# A nanobody against an Actinomycetota virulence factor

The target, a virulence factor from Actinomycetota, presented a surface built largely of strands, where charged side chains lay near a tryptophan and other nonpolar residues. A nanobody covered it mainly with its CDR3 loop. All structures and outcomes here were computed predictions, untested by experiment.

Target sequence: MSVRRRSGGPAEPQLSVIWWGDIPTQVVASHHADTVRAELHARFSTAVDRAAMRAGLAGSEDYLEQWDRRTKPCGPDLQTEVAAEVARLENDYPSSRLNDIVKAQPASRPPGPPAEQDTA

Starting binder: QVQLVESGGGLVQAGGSLRLSCAASGRTSSIYAMGWFRQAQGKEREFVATIILSDGSTYYTNSVKGRFTISRDDATNTVYLQMNSLKPEDTAIYYCAATDSEDPTYLRPKQFYDYWGQGTQVTVSS

Folding the sequences together gives this model.
């Protein structure tokens, strides 16, 4: 049974949201070998770009340090779990809230060494 | 189920070369990109190189451009990292990783990779 084989995926169903700072971008649910993934609306990635530029992190190694994958248990129907979390995040983060998060970024990052140029 | 197994690590003198291999098995048809990350002692795992499997496009972190080459053997679901002109700063555990996220914008953040190998140690002595 693949449950004992934990090298490829979690034994219990899990749902992750991938954040840049306080801005969510993607939802991933997984259980054993099964993975379901959904991107949020484009306004979220746009907000990340704006926040990174405001904080002086665009093109820097510190930009990569702001990514975080936050994981919680979920139900076994991965597609339903992802769709519900996407809907919740889309509803909870209207453009006005995203704008507030962008504006709250501290513009305290000093000019640093040249950032990673490969944006993959 | 995707399983990734690295090989090819070892001890090498500065200026030397190594080739890492990553064999993928299981449900590999959904993989969009495969790549390499590395983790030096006391540091976060960092992006090294990735290849998009459908078109062969390659991406590198700046510190390895011109020295490392990522390639794929289409016949064997194996990805290689040819590492030339090695420096002590390249010393790290190297991890193979794979993602089914089909957006090339997210090939550098480790958080978008769902499948990881066990890692292989590369040590470059000065």
């Amino acid at each position: 049974m693949s449950v004992r084989r934990r090298s490829g995926g979690p034994a219990e169903p899990q749902l992750s949201v991938i954040w840049w700072g306080d801005i969510p971008t993607q939802v991933v649910a997984s259980h054993h070998a099964d993975t379901v993934r959904a991107e949020l609306h484009a306004r979220f990635s746009t907000a990340v770009d704006r926040a990174a530029m405001r904080a002086g992190l665009a093109g820097s190694e510190d930009y990569l340090e702001q990514w975080d994958r936050r994981t919680k248990p979920c139900g076994p129907d991965l597609q339903t779990e992802v769709a519900a979390e996407v809907a919740r995040l889309e509803n909870d983060y209207p453009s006005s809230r995203l704008n507030d998060i962008v504006k709250a970024q501290p513009a305290s990052r000093p000019p640093g060494p040249p950032a990673e140029q490969d944006t993959a | 189920q995707v399983q990734l197994v690295e090989s090819g690590g070892g001890l090498v003198q500065a200026g030397g070369s190594l080739r890492l291999s990553c064999a993928a098995s299981g449900r590999t048809s959904s993989i969009y990109a495969m790549g390499w990350f590395r983790q030096a002692q006391g540091k976060e795992r960092e992006f090294v190189a990735t290849i998009i499997l459908s078109d062969g496009s390659t991406y590198y972190t700046n510190s390895v451009k011109g020295r490392f080459t990522i390639s794929r053997d289409d016949a064997t679901n194996t990805v290689y990292l040819q590492m030339n002109s090695l420096k002590p700063e390249d010393t790290a555990i190297y991890y193979c990783a794979a993602t089914d996220s089909e957006d090339p914008t997210y090939l550098r953040p480790k958080q978008f990779y769902d499948y990881w190998g066990q890692g292989t140690q590369v040590t470059v002595s000065s």

Numbering is sequential along each chain, without an antibody scheme, and residues belong to the binder unless assigned to the target.

Initially, Asp100 and Asp114 formed salt bridges with target Arg37, while Tyr106, Pro109, Gln111 and Phe112 gathered around target Trp67. Each step began from the best design so far, and only improvements were carried forward.

## CDR3 around target Arg37

In step 1, the predicted affinity of p.Asp100Val + p.Arg108Tyr came out far behind that of the starting design. Valine could not replace the salt bridge to target Arg37, and Arg108 had rested against target Leu64, Asp118 and Ala120. No reliable binding arrangement emerged, and either replacement could have been responsible.

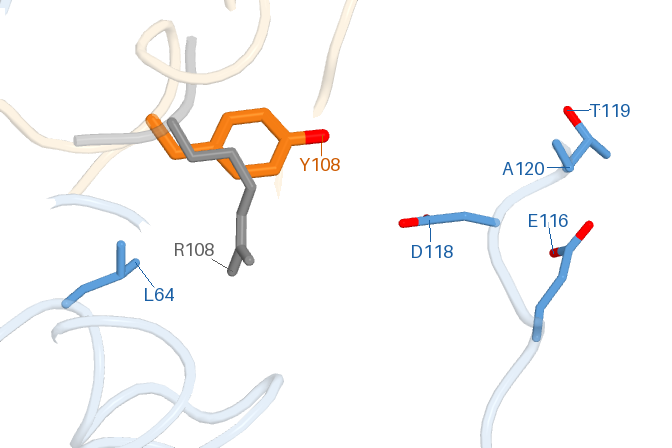
The p.Arg108Tyr replacement near target Leu64, Asp118 and Ala120, with the old side chain gray, the new orange and target residues blue. Throughout, dashed lines are the polar contacts of just the one model drawn; the description keeps to bonds found in a majority of the models.

In step 2, p.Ser101Glu was about neutral for predicted affinity. Serine had lain against target Arg37, whereas glutamate hydrogen-bonded to target Gln26 and approached target Glu39. Repulsion between the acids may have offset the new bond.

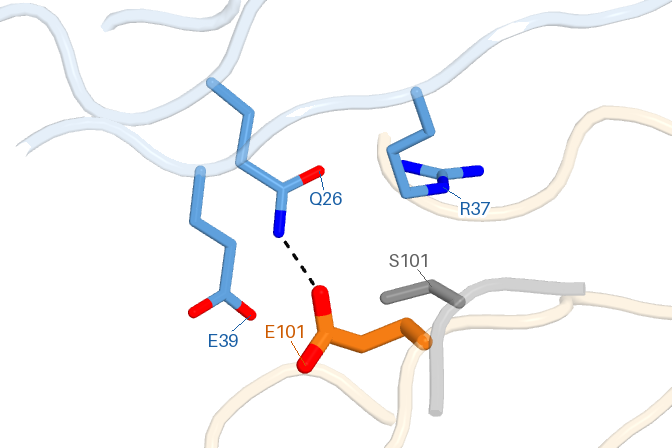
The p.Ser101Glu replacement beside target Gln26, Arg37 and Glu39.

Given p.Asp100Thr in step 3, modelled binding stayed roughly level. The binder shifted, and a hydrogen bond replaced the salt bridge to target Arg37, suggesting that a neutral polar group could serve here.

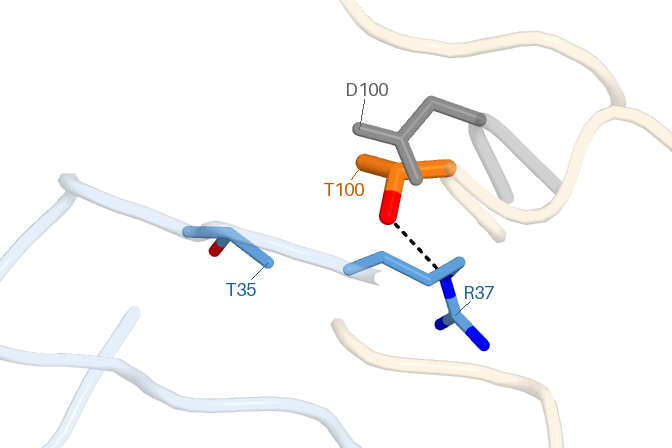
The p.Asp100Thr replacement beside target Thr35 and Arg37.

Step 4 combined them as p.Asp100Thr + p.Ser101Glu, and computed affinity came out behind the best design so far. In a shifted complex, Thr100 hydrogen-bonded to target Arg37, while Glu101 took over the salt bridge and bonded to target Gln26, still near target Glu39. These contacts did not explain why individually tolerated replacements were unfavorable together.

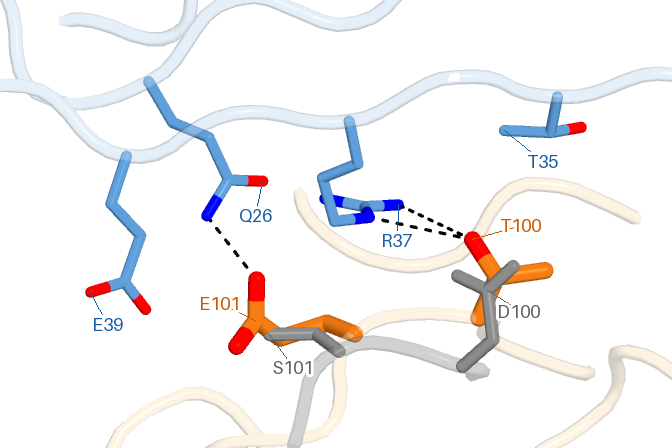
The p.Asp100Thr + p.Ser101Glu pair with target Gln26, Thr35, Arg37 and Glu39.

In step 5, p.Ser101Tyr + p.Tyr106Asn + p.Leu107Ser greatly reduced predicted affinity. Ser101 had touched target Arg37 and Tyr106 target Trp67, while Leu107 had no lasting partner. Losing aromatic packing was one possible cause, but the variant could not be placed confidently.

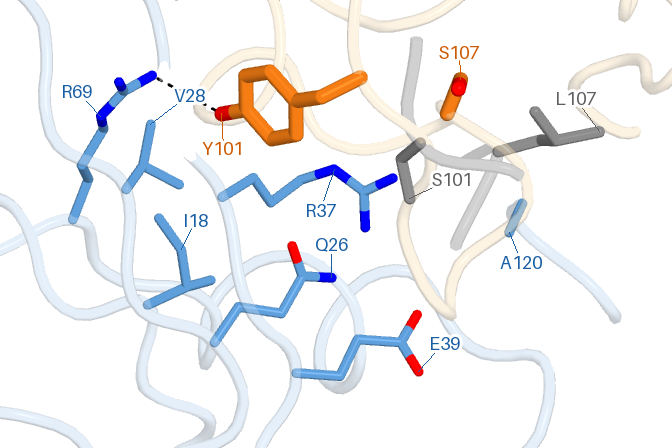
The p.Ser101Tyr + p.Leu107Ser replacements amid target residues including Gln26, Arg37 and Glu39.

With p.Thr99Ala in step 6, modelled binding dropped sharply, leaving no dependable complex. Thr99 had only grazed target Arg37, so direct contact hardly explained the loss. Its hydroxyl or branched shape may have supported the loop.

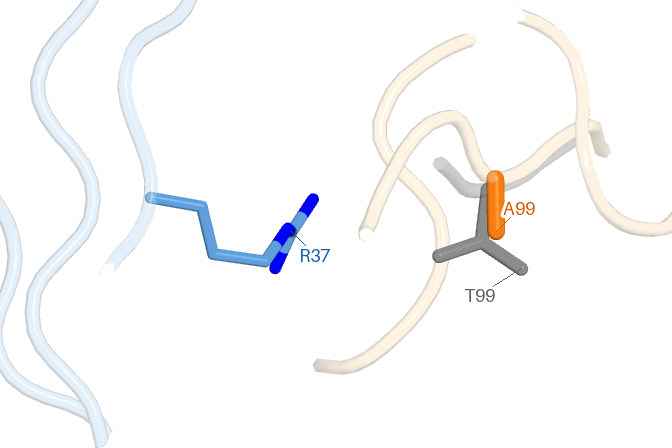
The p.Thr99Ala variant laid onto the earlier pose, beside target Arg37.

In step 7, the predicted affinity of p.Asp100Thr + p.Ser101Asp fell far behind the starting design, still the best so far. Both original residues had contacted target Arg37, and the variant's placement was uncertain. Compared with step 4, the shorter acid at 101 seemed less suitable, perhaps lacking glutamate's reach.

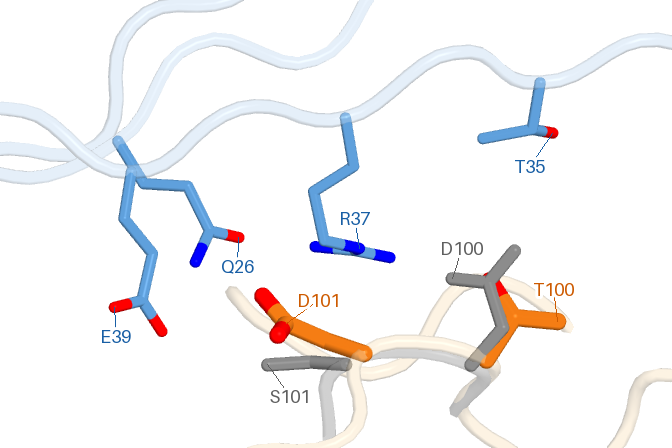
The p.Asp100Thr + p.Ser101Asp variant laid onto the earlier pose, with target Gln26, Thr35, Arg37 and Glu39.

## CDR1 and the length of CDR3

In step 8, p.Met34Val + p.Ser101Glu + p.Pro109Ile enhanced predicted affinity and was carried forward. The binder shifted, and Thr99 gained a hydrogen bond to target Arg37. Glu101 kept serine's packing against that arginine, adding a salt bridge to it and a hydrogen bond to target Gln26, despite nearby target Glu39. Ile109 retained proline's contact with target Trp67 but not target Leu64, and position 34 in CDR1 had no stable contact before or after. Since Glu101 alone had been neutral, the gain apparently required at least one of its companions.

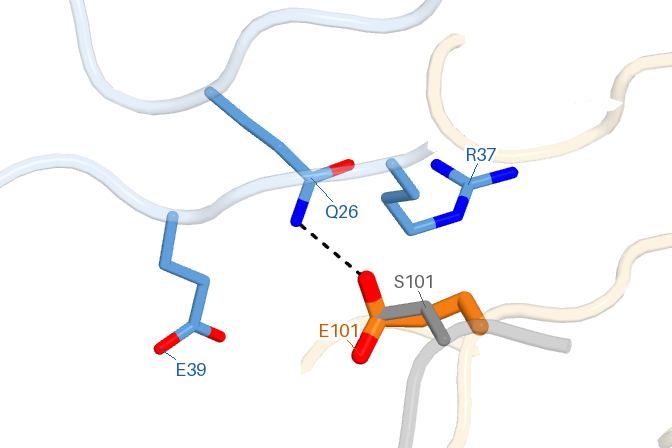
The p.Ser101Glu replacement among target Gln26, Arg37 and Glu39.

Given p.Arg27Ile + p.Ser30Asp + p.Tyr113Ile in step 9, computed binding dropped. In CDR1, Arg27 had leaned on target Ala33 and Ser30 had brushed it, but neither successor held a contact. Ile113 made a backbone hydrogen bond to target Arg69, which tyrosine had scarcely reached. The loss could not be assigned to one replacement.

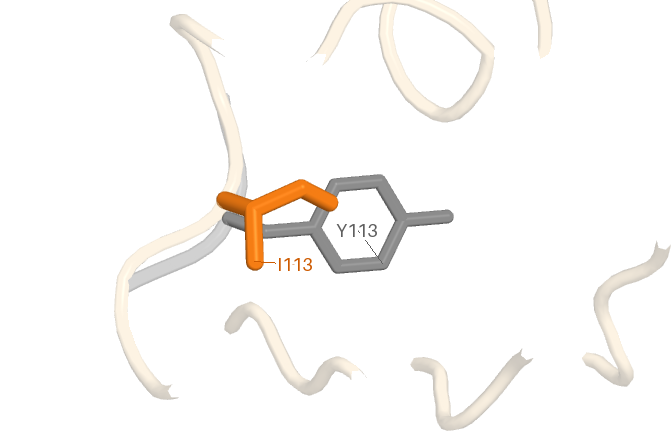
The p.Tyr113Ile replacement, with the old binder laid onto the new pose and no target residue close enough to draw.

In step 10, the predicted affinity of p.Glu101Thr + p.Ile109Pro came out behind the best design so far. Proline regained target Leu64 as the binder shifted. Thr101 hydrogen-bonded to target Arg37 but lacked glutamate's salt bridge and its bond to target Gln26, and Thr99 lost its hydrogen bond. The thinner polar network may have contributed.

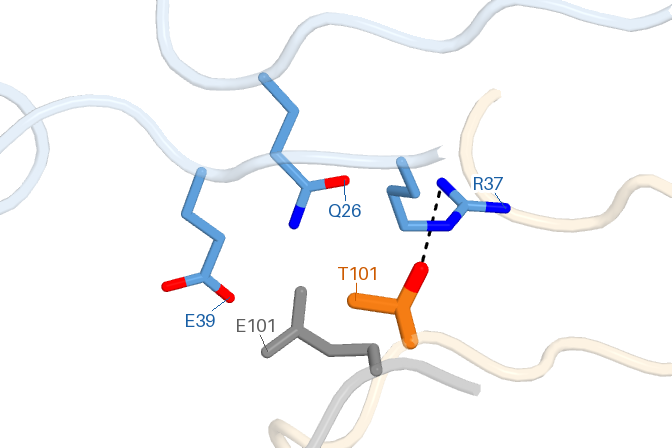
The p.Glu101Thr replacement beside target Gln26, Arg37 and Glu39.

In step 11, p.Glu102Arg enhanced modelled affinity and was kept. Neither side chain consistently touched the target, so contacts offered no explanation. Reversing a charge within an acidic stretch of CDR3 may have eased repulsion inside the loop.

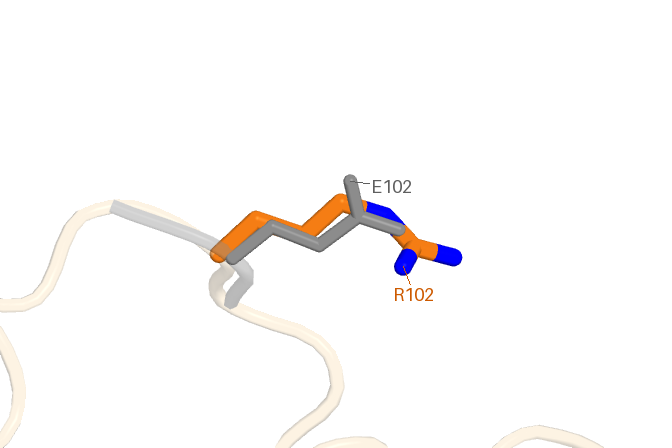
The p.Glu102Arg replacement, with no target residue close enough to draw.

With p.Arg27Asn + p.Glu101Arg + p.Ile109Val in step 12, predicted binding dropped steeply. Position 27 lost a salt bridge to target Asp34, while Val109 still touched target Trp67. Arg101 kept the bond to target Gln26 but paired with target Glu39 instead of target Arg37. The binder moved, and Gln1, Thr99 and Tyr115 lost contacts. The new salt bridge evidently did not compensate for the other changes.

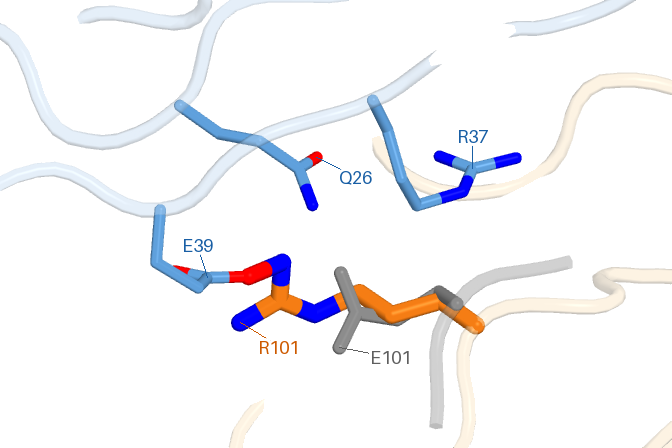
The p.Glu101Arg replacement beside target Gln26, Arg37 and Glu39.

## The strand carrying target Thr35

In step 13, the computed affinity of p.Thr99Leu + p.Tyr106Trp + p.Tyr115Phe came out far behind, with no trustworthy complex. Thr99 had hydrogen-bonded to target Arg37, and Tyr115 to target Thr35 and the backbone of target Ala33. Removing their hydroxyls could have mattered, as could enlarging the ring that met target Trp67.

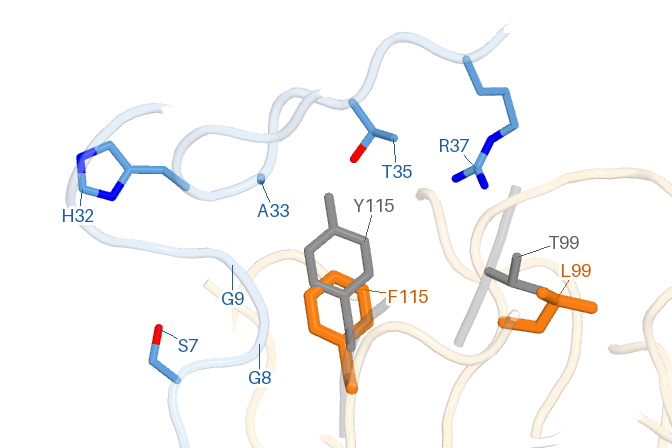
The p.Thr99Leu + p.Tyr115Phe replacements near target Gly8, Gly9, Ala33, Thr35 and Arg37.

In step 14, p.Asp100Thr + p.Thr105Asp was about neutral for predicted affinity and was not kept. Thr100 again exchanged the salt bridge to target Arg37 for a hydrogen bond, and also touched target Thr35. Position 105 remained without a steady partner. Unlike in step 4, Thr100 was tolerated beside Glu101, suggesting that the surrounding sequence mattered.

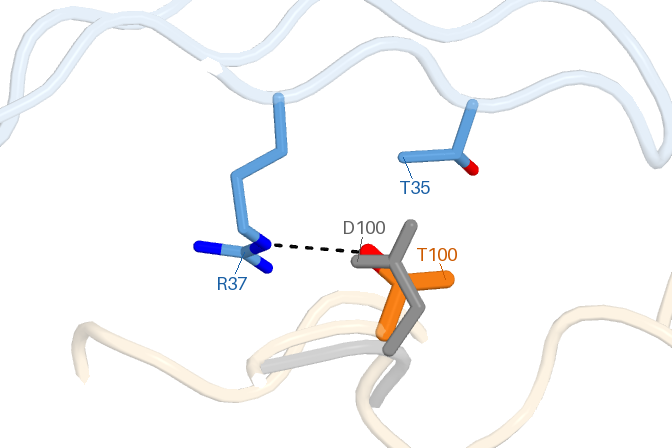
The p.Asp100Thr replacement near target Thr35 and Arg37.

Given p.Arg27Met + p.Asp100Asn in step 15, modelled binding rose, and both replacements were retained. Met27 gave up the salt bridge to target Asp34. Asn100 traded the one to target Arg37 for hydrogen bonds to that residue and the backbone of target Thr35, while the Phe112 backbone also bonded to target Arg37. An amide can both donate and accept hydrogen bonds, which may have suited this strand, although neither replacement was tested alone.

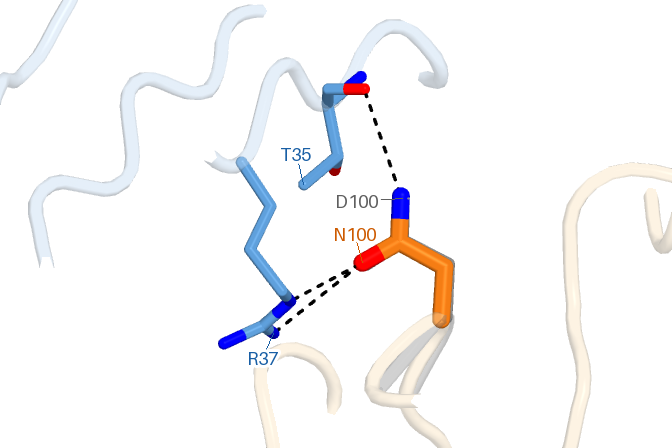
The p.Asp100Asn replacement beside target Thr35 and Arg37.

In step 16, the predicted affinity of p.Asn100Phe came out far behind the best design so far. The ring lay against target Thr35 without asparagine's hydrogen bonds, and Thr99 lost its bond to target Arg37. Position 100 therefore appeared to need a small polar side chain.

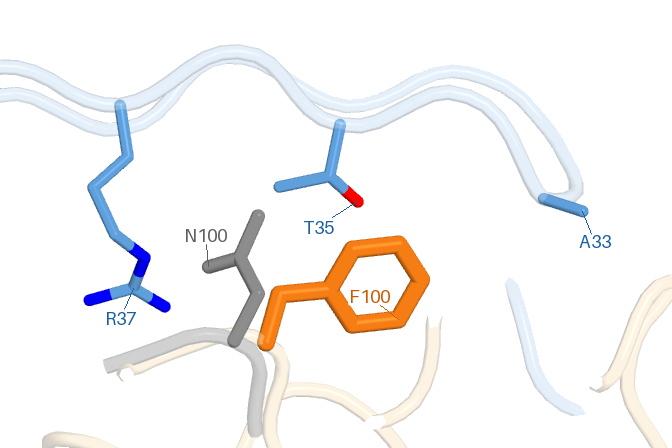
The p.Asn100Phe replacement beside target Ala33, Thr35 and Arg37.

## The patch around target Trp67

In step 17, p.Gln111Arg + p.Phe112Lys greatly reduced predicted affinity, leaving the binder's position unresolved. Gln111 had lain along target residues 67 to 69, secured by backbone hydrogen bonds, and Phe112 had nestled against target Ile18, Gln26 and Trp67. Losing that ring and adding positive charges near target Arg37 and Arg69 were both plausible causes.

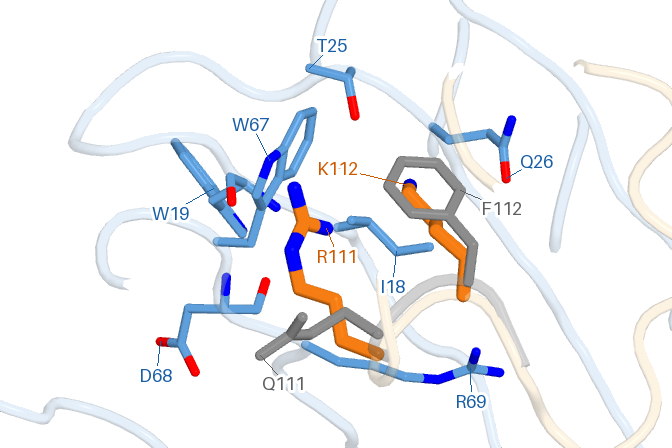
The p.Gln111Arg + p.Phe112Lys variant laid onto the earlier pose, near target Ile18, Gln26, Trp67, Asp68 and Arg69.

## The whole interface

The best design overall came from step 15 and carried p.Arg27Met + p.Met34Val + p.Asp100Asn + p.Ser101Glu + p.Glu102Arg + p.Pro109Ile. It was predicted to bind far better than the starting design, with a confidently modelled interface.

Final binder: QVQLVESGGGLVQAGGSLRLSCAASGMTSSIYAVGWFRQAQGKEREFVATIILSDGSTYYTNSVKGRFTISRDDATNTVYLQMNSLKPEDTAIYYCAATNERDPTYLRIKQFYDYWGQGTQVTVSS

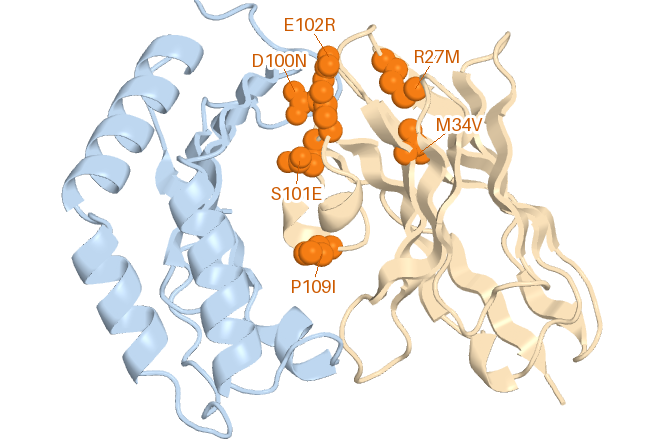
The final complex, with the target pale blue, the binder pale orange and side chains that differ from the start as orange spheres.

The predictions favored a polar network around target Arg37: threonine at 99, a small polar residue such as asparagine at 100, and acids at 101 and 114. Around target Trp67, they favored keeping aromatic Tyr106 and Phe112, a nonpolar residue at 109, and Gln111, while Tyr115 bonded to target Thr35. Several of these preferences rested on combined replacements, and Asp114 was never varied. Arginine at 102 helped without a steady contact.

They disfavored alanine at 99, a bulky nonpolar group at 100, and combinations that removed the aromatic rings or placed positive charges at 101, 111 or 112. A new salt bridge was no guarantee of better predicted binding.